User: The target is a PRD domain-containing protein from Erysipelotrichaceae: MLKERISILENAGVISAEVAEFVNQVIDEDLVAFMDKESILEMFTTHLAMAAQRICTGQEVETLDESIWNEVVNSSGIHQAEKLYETLMEKSPCTFPEGEKRFLLMHLCNLYQ

The starting antibody Fv, numbered sequentially along each chain, is: VH: EVQLQQSGAELVKPGASVKLSCTASGFDLAKLATHWVKQRPEKGLEWIGRIVPLENLIKYDPKFQDKATITADTSSNTAYLQLSSLTSEDTAVYYCAGFYKYALRYWGQGTTLTVSS VL: DIQMTQSPASLSASVGETVTITCRASGNIYNKLAWYQQKQGKSPQLLVYNANNLADGVPSRFSGSGSGTQYSLKINSLQPEDFGSYYCQHSYSLPYTFGGGTKLEIK

Computed backbone of the complex, before any changes:
């Protein structure tokens, strides 16, 4: 299960208990519709956990390459991904900057193929 | 019971490289972070870096970034520390330690490295 | 990077005394602090995690306290087996730096 991976990351010190709780809440409340896409969900939830940890501890982030971002923006799933992103950020303990938003949207678009 | 068994003492010449190992029993290395710690004679503990095998997350203290290479092989439950371009400053005891639930809970016995001409 | 300043660097005390070792972090570490004991010729061993939680098997004469940037390890009623070196380490952000250590000698 996705939550077992999150527990390993917390126990190994990669993410805080607060970040683990945020991601587990997202898994329980917002990702149920995508449970048939386990591999994509593993990549997304891992990235979400690690991004939240970086942001909440004030670490710098790199922005997504502009050519890759242009592909994401033109994806058929972008509007659904943006709506889901807004829902997830209501639970976030930290405000995500544009660079991390773009990476998260790339992963979320994969859920909507 | 968790145990971290480290490889034996090493005596090497300046300029060489060495690869130290740390094998876990009683715990899956994929479920924790393996840290490496240096202790020179009459000095304290220095954090070198760590690996989290689950996502191959490797981080070094900047002082060691050009000296150390940390790897893991989860199929053999073994972590490795490679040290390059050895000098007398690298003479120390090197510990592996398992980070689990908020602290370094499991420590290997240490490997003594002596760099001597 | 967060630096840990540990004091005193060395300390002599008699059996039965109470001693306190302190660590100061250069920034808030939100109680993500551990204490380790290292006896001569041995590997370090965990004493305290998350600032004030005693690890399993550690005698109750040990206690950790503090918050923010200021943390302490207290050893009540010092015993002969307590001499050795003590290190704090934070685990809030990488790198997980150690304090400089405190060598505790029994008079």
């Amino acid at each position: 299960m996705l939550k077992e991976r999150i527990s390993i990351l917390e126990n190994a010190g990669v993410i805080s208990a607060e970040v683990a709780e945020f991601v587990n809440q997202v898994i329980d409340e917002d990702l149920v519709a995508f449970m048939d896409k386990e591999s994509i969900l593993e990549m997304f939830t891992t990235h979400l956990a690690m991004a939240a940890q970086r942001i909440c501890t004030g670490q710098e982030v790199e922005t997504l390459d502009e050519s890759i971002w242009n592909e994401v923006v033109n994806s058929s799933g972008i509007h659904q991904a943006e709506k889901l992103y807004e829902t997830l950020m209501e639970k976030s303990p930290c405000t995500f900057p544009e660079g991390e938003k773009r990476f998260l949207l790339m992963h979320l678009c994969n859920l909507y193929q | 019971e968790v145990q971290l068994q480290q490889s034996g003492a090493e005596l090497v010449k300046p300029g060489a490289s060495v690869k130290l190992s740390c094998t876990a029993s009683g715990f899956d290395l994929a479920k924790l972070a393996t840290h490496w710690v240096k202790q020179r004679p009459e000095k304290g503990l220095e954090w070198i870096g760590r690996i989290v095998p689950l996502e191959n997350l490797i981080k070094y203290d900047p002082k060691f970034q050009d000296k150390a290479t940390i790897t893991a092989d989860t199929s053999s439950n073994t972590a490795y520390l490679q040290l390059s371009s050895l000098t007398s400053e690298d003479t120390a005891v090197y510990y592996c330690a398992g980070f689990y639930k908020y602290a370094l809970r499991y420590w290997g016995q240490g490997t003594t490295l002596t760099v001597s001409s | 990077d967060i630096q840990m300043t540990q004091s005193p660097a060395s300390l002599s005390a008699s059996v039965g005394e109470t001693v306190t070792i302190t660590c100061r972090a250069s920034g808030n570490i939100y109680n993500k602090l551990a204490w380790y004991q290292q006896k001569q010729g041995k590997s370090p061993q965990l004493l305290v995690y998350n600032a004030n939680n005693l690890a399993d098997g550690v005698p109750s004469r040990f206690s950790g306290s503090g918050s923010g940037t200021q943390y302490s390890l207290k050893i009540n009623s010092l015993q002969p087996e307590d001499f050795g070196s003590y290190y704090c380490q934070h685990s809030y952000s990488l790198p997980y730096t150690f304090g400089g250590g405190t060598k505790l000698e029994i008079k």

Reply: Every structure and effect on binding described here comes from computation rather than measurement.

User: What does changing heavy-chain glutamate 55 to isoleucine, leucine 57 to tyrosine and tyrosine 102 to arginine do?

Reply: Heavy-chain Glu55 forms a salt bridge with target Arg5 and touches Thr46, Leu57 rests against target Val14 and Met50, and Tyr102 hydrogen-bonds to target Glu10. The variant scores far below the starting design, which remains the parent sequence. No reliable complex emerges, possibly because two polar links go at once.

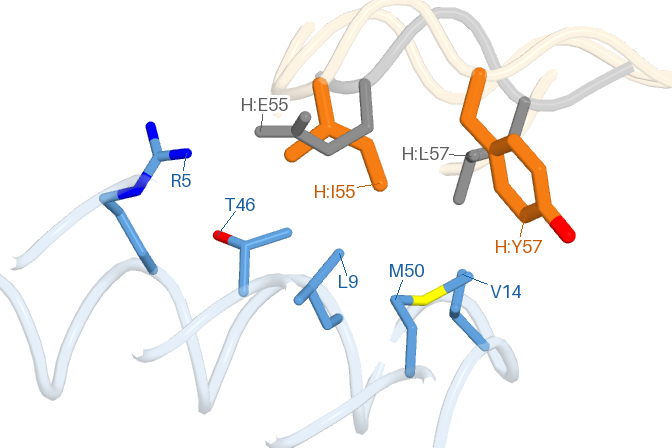
Heavy-chain glutamate 55 to isoleucine and leucine 57 to tyrosine, with old side chains gray, new ones orange, and target residues including Arg5, Val14 and Met50 blue. Here and below, any dashes link polar atoms that lie close in one sampled model; some don't hold up in repeat predictions, and the text doesn't count them.

User: And heavy-chain leucine 29 to isoleucine?

Reply: This leucine makes no lasting target contact. The substitution scores below the parent sequence. Isoleucine makes none either, but heavy-chain Leu54 loses target Leu9, suggesting an indirect shift in the loops.

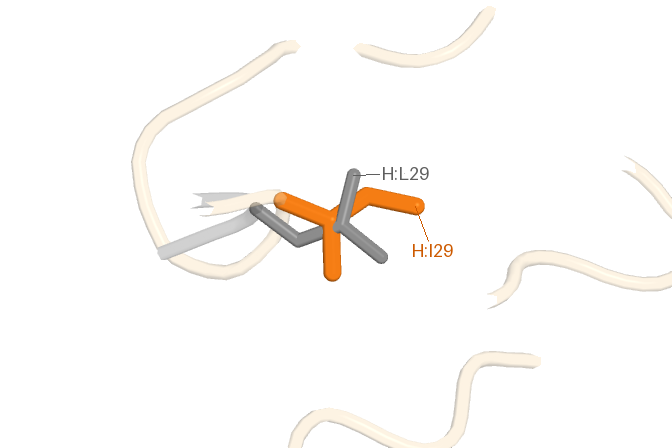
Heavy-chain leucine 29 to isoleucine, with no target residue nearby.

User: What about heavy-chain leucine 54 to valine, phenylalanine 99 to valine and tyrosine 100 to arginine?

Reply: Leu54 lies against target Arg5, Ile8 and Leu9, Phe99 against target Ala12 and Gly13, and Tyr100 against target Asn11. By the model, binding is far less likely. The antibody's placement becomes uncertain, perhaps because the smaller valines leave gaps.

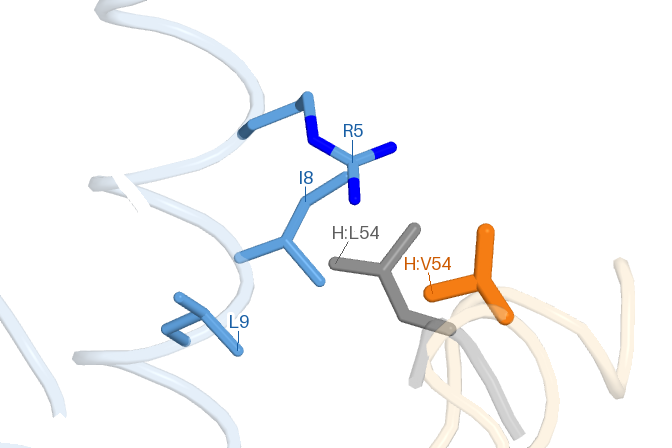
Heavy-chain leucine 54 to valine, overlaid on the earlier pose beside target Arg5, Ile8 and Leu9.

User: How does heavy-chain alanine 30 to isoleucine fare?

Reply: The alanine only grazes target Ile8. This step scores above the parent sequence and replaces it. Isoleucine also just grazes Ile8, so the contacts do not explain the gain.

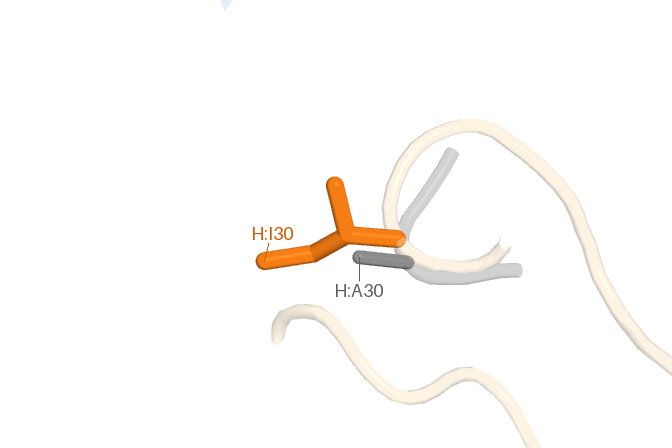
Heavy-chain alanine 30 to isoleucine, with no target residue close enough to draw.

User: And heavy-chain leucine 54 to isoleucine?

Reply: Leucine covers Arg5, Ile8 and Leu9 on a target helix. The variant scores about level with the parent sequence, which stays. Isoleucine keeps Arg5 and Ile8 but loses Leu9, so similar hydrophobic bulk appears sufficient.

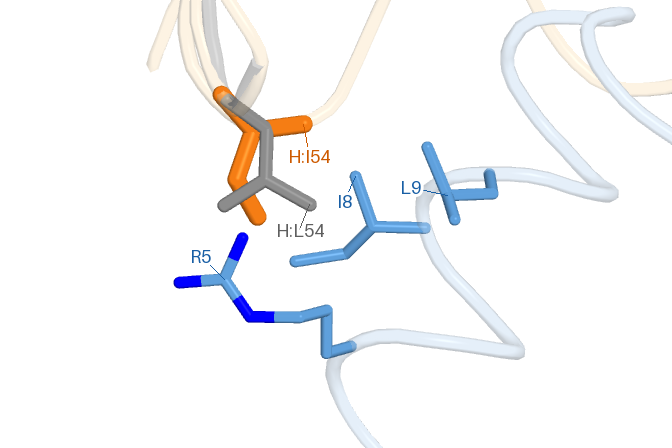
Heavy-chain leucine 54 to isoleucine, beside target Arg5, Ile8 and Leu9.

User: What follows from heavy-chain leucine 32 to methionine, glutamate 55 to glycine and tyrosine 102 to glycine?

Reply: Leu32 brushes target Ala12, Glu55 engages target Arg5 and Thr46, and Tyr102 bonds to target Glu10. The result falls far below the parent sequence. Methionine still brushes Ala12, but neither glycine holds a contact. The lost polar links probably outweigh added packing of heavy-chain Val52 on target Ala12 and light-chain Tyr92 on target Thr57.

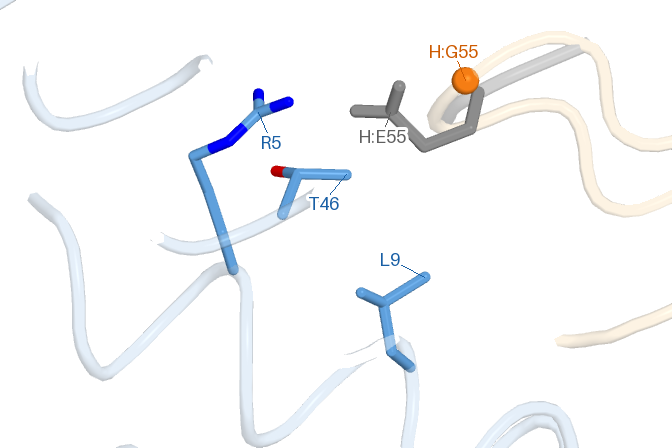
Heavy-chain glutamate 55 to glycine, near target Arg5, Leu9 and Thr46.

User: What about heavy-chain leucine 54 to glutamine?

Reply: The leucine meets target Arg5, Ile8 and Leu9. This variant is less likely to bind, by the model. Glutamine keeps Arg5 and Ile8 and hydrogen-bonds to the Arg5 backbone. Since isoleucine loses Leu9 harmlessly, the likelier cost is putting a polar amide on a hydrophobic patch.

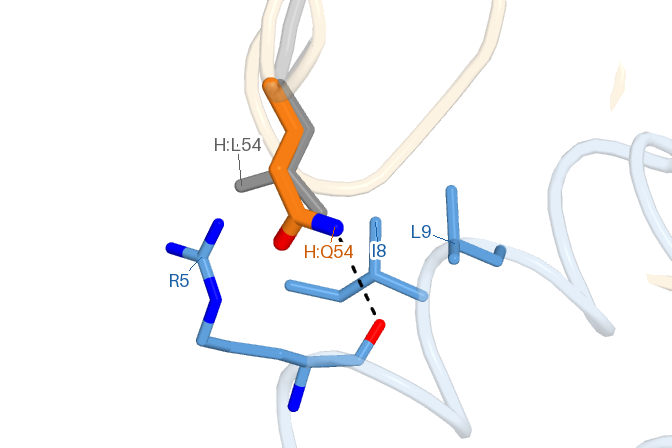
Heavy-chain leucine 54 to glutamine, beside target Arg5, Ile8 and Leu9.

User: And heavy-chain phenylalanine 99 to proline?

Reply: The ring sits on target Ala12 and Gly13, where helix gives way to loop. Proline scores far below the parent sequence, with no dependable binding arrangement. Those small target residues probably suit a broad ring, and proline may also distort the antibody loop.

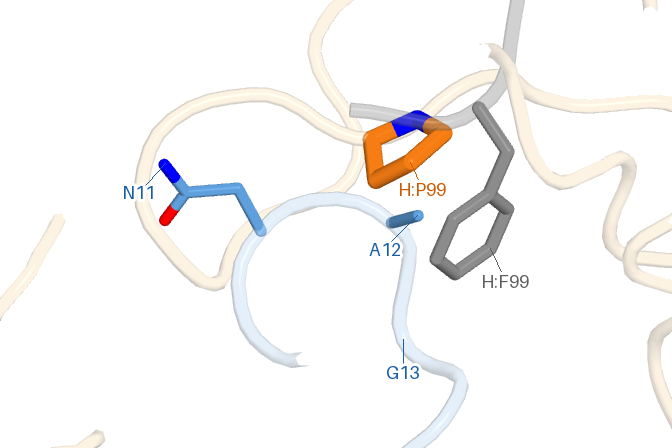
Heavy-chain phenylalanine 99 to proline, near target Asn11, Ala12 and Gly13.

User: How about heavy-chain isoleucine 30 to leucine, phenylalanine 99 to valine and tyrosine 100 to glutamine?

Reply: Ile30 skims target Ile8, while the two rings cover target Asn11, Ala12 and Gly13. Predicted binding becomes far less likely, and the model cannot settle on a complex. Losing both aromatics is a plausible cause, though no substitution is isolated.

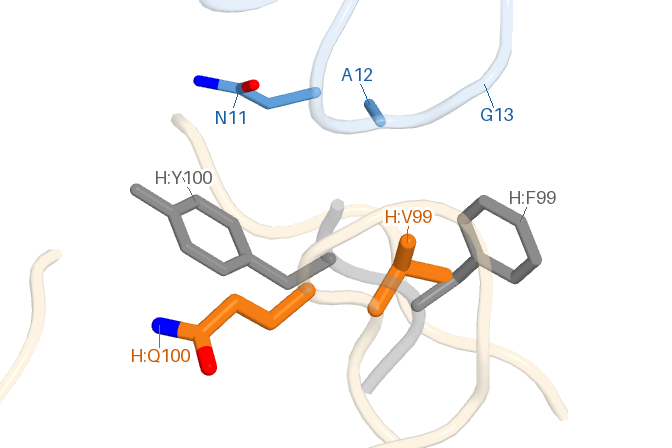
Heavy-chain phenylalanine 99 to valine and tyrosine 100 to glutamine, overlaid on the earlier pose near target Asn11, Ala12 and Gly13.

User: What of heavy-chain valine 52 to glutamine, leucine 54 to isoleucine and phenylalanine 99 to leucine?

Reply: Val52 touches target Val14; Leu54 meets target Arg5, Ile8 and Leu9; Phe99 covers target Ala12 and Gly13. The step scores below the parent sequence. Gln52 keeps Val14 and adds Leu9, but Ile54 loses Leu9 and Leu99 loses Gly13. Heavy-chain Leu57 also leaves target Val14, and heavy-chain Tyr102 loses its bond to target Glu10, suggesting a generally looser fit.

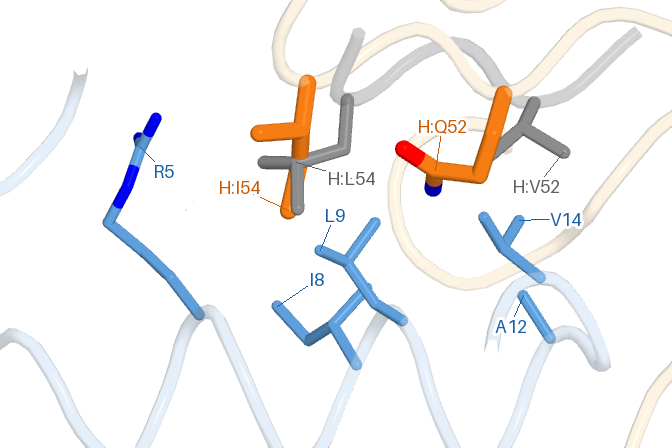
Heavy-chain leucine 54 to isoleucine and valine 52 to glutamine, near target Arg5, Ile8, Leu9 and Val14.

User: And heavy-chain valine 52 to threonine and phenylalanine 99 to leucine, with light-chain tyrosine 92 to arginine?

Reply: The valine contacts target Val14, the phenylalanine target Ala12 and Gly13, and the tyrosine just reaches target Thr57. This combination scores far below the parent sequence and yields no trustworthy placement. Reduced hydrophobic packing may contribute.

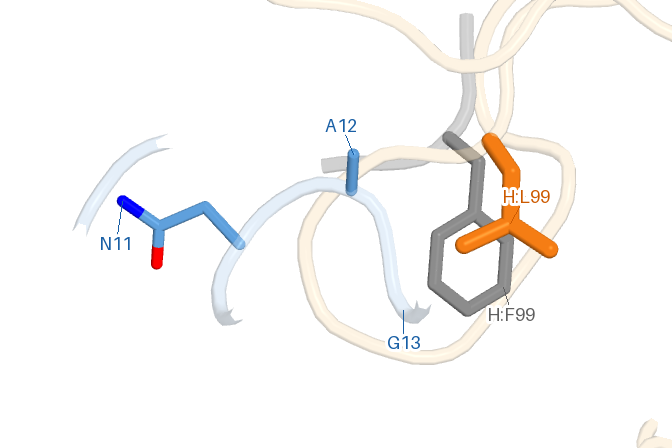
Heavy-chain phenylalanine 99 to leucine, near target Asn11, Ala12 and Gly13.

User: What about heavy-chain leucine 32 to phenylalanine and alanine 33 to glycine, with light-chain serine 93 to isoleucine?

Reply: Both heavy-chain residues brush target Ala12, and the serine has no regular partner. By the model, this variant is more likely to bind, and it becomes the parent sequence. Phe32 and Gly33 still only brush Ala12, whereas light-chain Ile93 packs against target Thr57 and Gln59. Heavy-chain Val52 gains target Ala12, and light-chain Tyr92 settles against Thr57. The wider packing probably helps, though the credit cannot be divided.

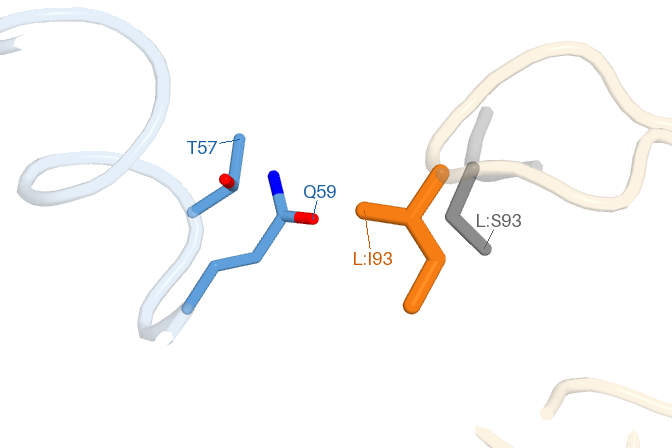
Light-chain serine 93 to isoleucine, beside target Thr57 and Gln59.

User: And heavy-chain proline 53 to threonine, with light-chain lysine 32 to arginine and serine 91 to asparagine?

Reply: None of these consistently touches the target. The step scores above the parent sequence, and all three substitutions carry forward. The new residues make no lasting contact either, leaving the gain unexplained.

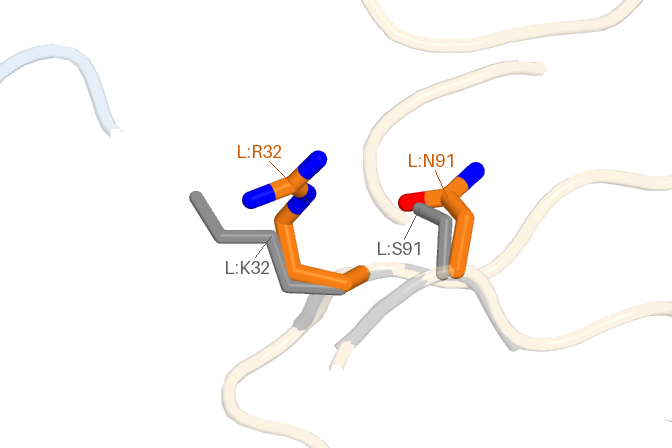
Light-chain lysine 32 to arginine and serine 91 to asparagine, with no target residue nearby.

User: What happens with heavy-chain tyrosine 100 to glutamate, lysine 101 to glycine and tyrosine 102 to methionine?

Reply: Tyr100 and Lys101 press against target Asn11, Lys101 also bonds to it backbone to backbone, and Tyr102 bonds to target Glu10. The variant lands far below the parent sequence. Gly101 keeps only the backbone bond, Glu100 scarcely reaches Asn11, and Met102 loses contact. The backbone bond apparently needs support from side chains.

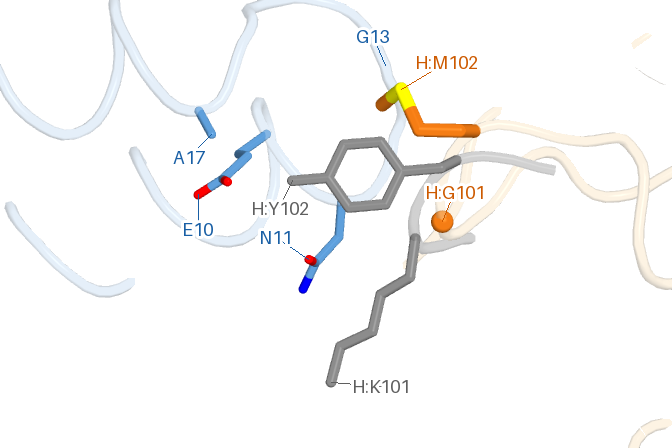
Heavy-chain lysine 101 to glycine and tyrosine 102 to methionine, near target Glu10 and Asn11.

User: And heavy-chain tyrosine 100 to serine alone?

Reply: The ring lies against target Asn11. Serine makes binding far less likely, by the model. It hydrogen-bonds to Asn11, and heavy-chain Lys31 and Lys101 gain backbone bonds to that residue, but Lys101 stops packing against it. Enclosing this asparagine seems to matter more than adding hydrogen bonds.

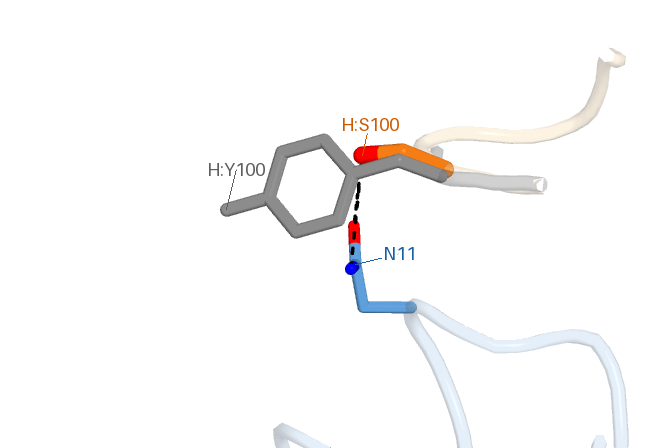
Heavy-chain tyrosine 100 to serine, beside target Asn11.

User: How about heavy-chain isoleucine 30 to arginine, phenylalanine 99 to serine and tyrosine 100 to tryptophan?

Reply: Ile30 grazes target Ile8, and the rings cover target Asn11, Ala12 and Gly13. This scores far below the parent sequence, without a convincing complex. Losing Phe99 is a likely contributor, so tryptophan cannot be judged separately.

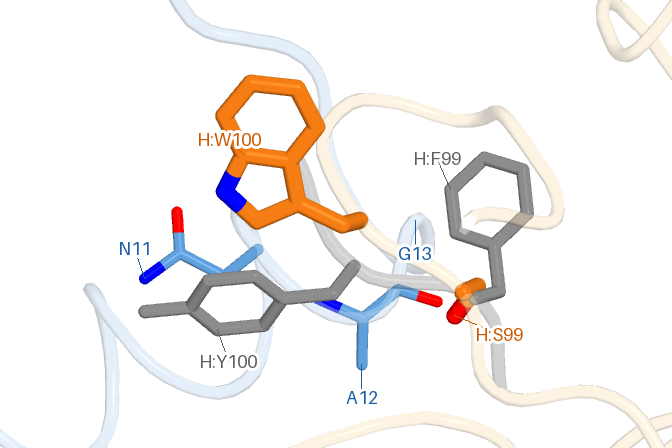
Heavy-chain phenylalanine 99 to serine and tyrosine 100 to tryptophan, overlaid on the earlier pose near target Asn11, Ala12 and Gly13.

User: And heavy-chain glutamate 55 to serine, tyrosine 100 to leucine and lysine 101 to asparagine?

Reply: Glu55 pairs with target Arg5 and touches Thr46, while the other two hold target Asn11. The model rates binding far less likely and finds no secure placement, perhaps because two anchoring sites weaken together.

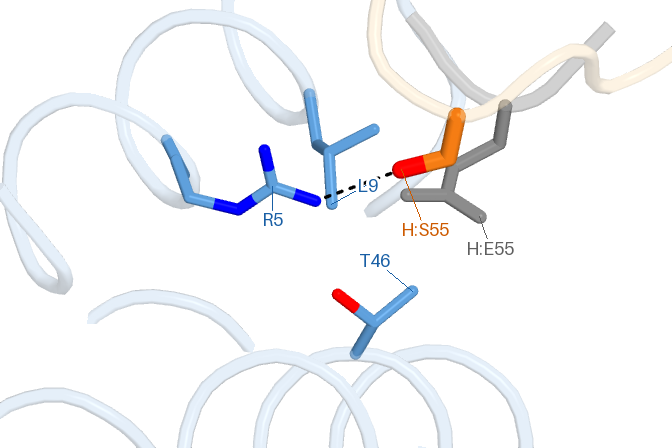
Heavy-chain glutamate 55 to serine, near target Arg5, Leu9 and Thr46.

User: Which design is best overall?

Reply: It combines heavy-chain Ile30, Phe32, Gly33 and Thr53 with light-chain Arg32, Asn91 and Ile93. It scores far above the start, with a confidently predicted interface: VH: EVQLQQSGAELVKPGASVKLSCTASGFDLIKFGTHWVKQRPEKGLEWIGRIVTLENLIKYDPKFQDKATITADTSSNTAYLQLSSLTSEDTAVYYCAGFYKYALRYWGQGTTLTVSS VL: DIQMTQSPASLSASVGETVTITCRASGNIYNRLAWYQQKQGKSPQLLVYNANNLADGVPSRFSGSGSGTQYSLKINSLQPEDFGSYYCQHNYILPYTFGGGTKLEIK

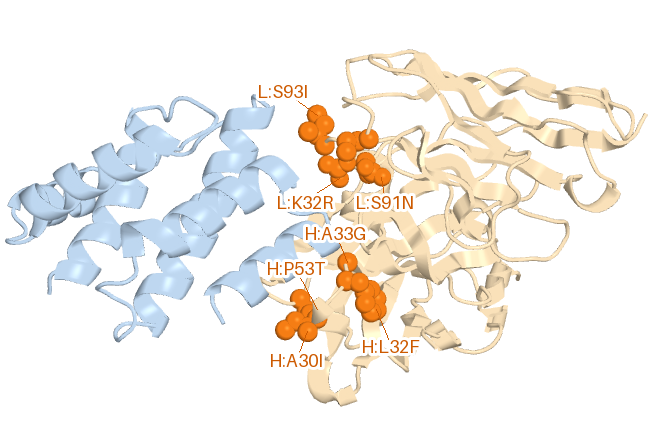
The final complex, with the target pale blue, the antibody pale orange and side chains that differ from the start as orange spheres.

User: What does this target want from a binder?

Reply: The predictions favor close packing around the target's Arg5 to Val14 stretch. On the heavy chain, that means aromatic Phe99 over target Ala12 and Gly13, Tyr100 and Lys101 around target Asn11, and hydrophobic residues at 52, 54 and 57, with leucine or isoleucine serving at 54. They also favor keeping acidic Glu55 opposite target Arg5 and hydrogen-bonding Tyr102 opposite target Glu10, although the evidence for 52, 55, 57, 101 and 102 comes only from combined substitutions.

On the light chain, Tyr96 bonds to the target Gly13 backbone, while bulky Tyr92 and Ile93 cover target Thr57. Predicted gains come from positions with little or no initial contact. The predictions argue against shrinking the central aromatics, making heavy-chain 54 polar, or trading packing for extra hydrogen bonds.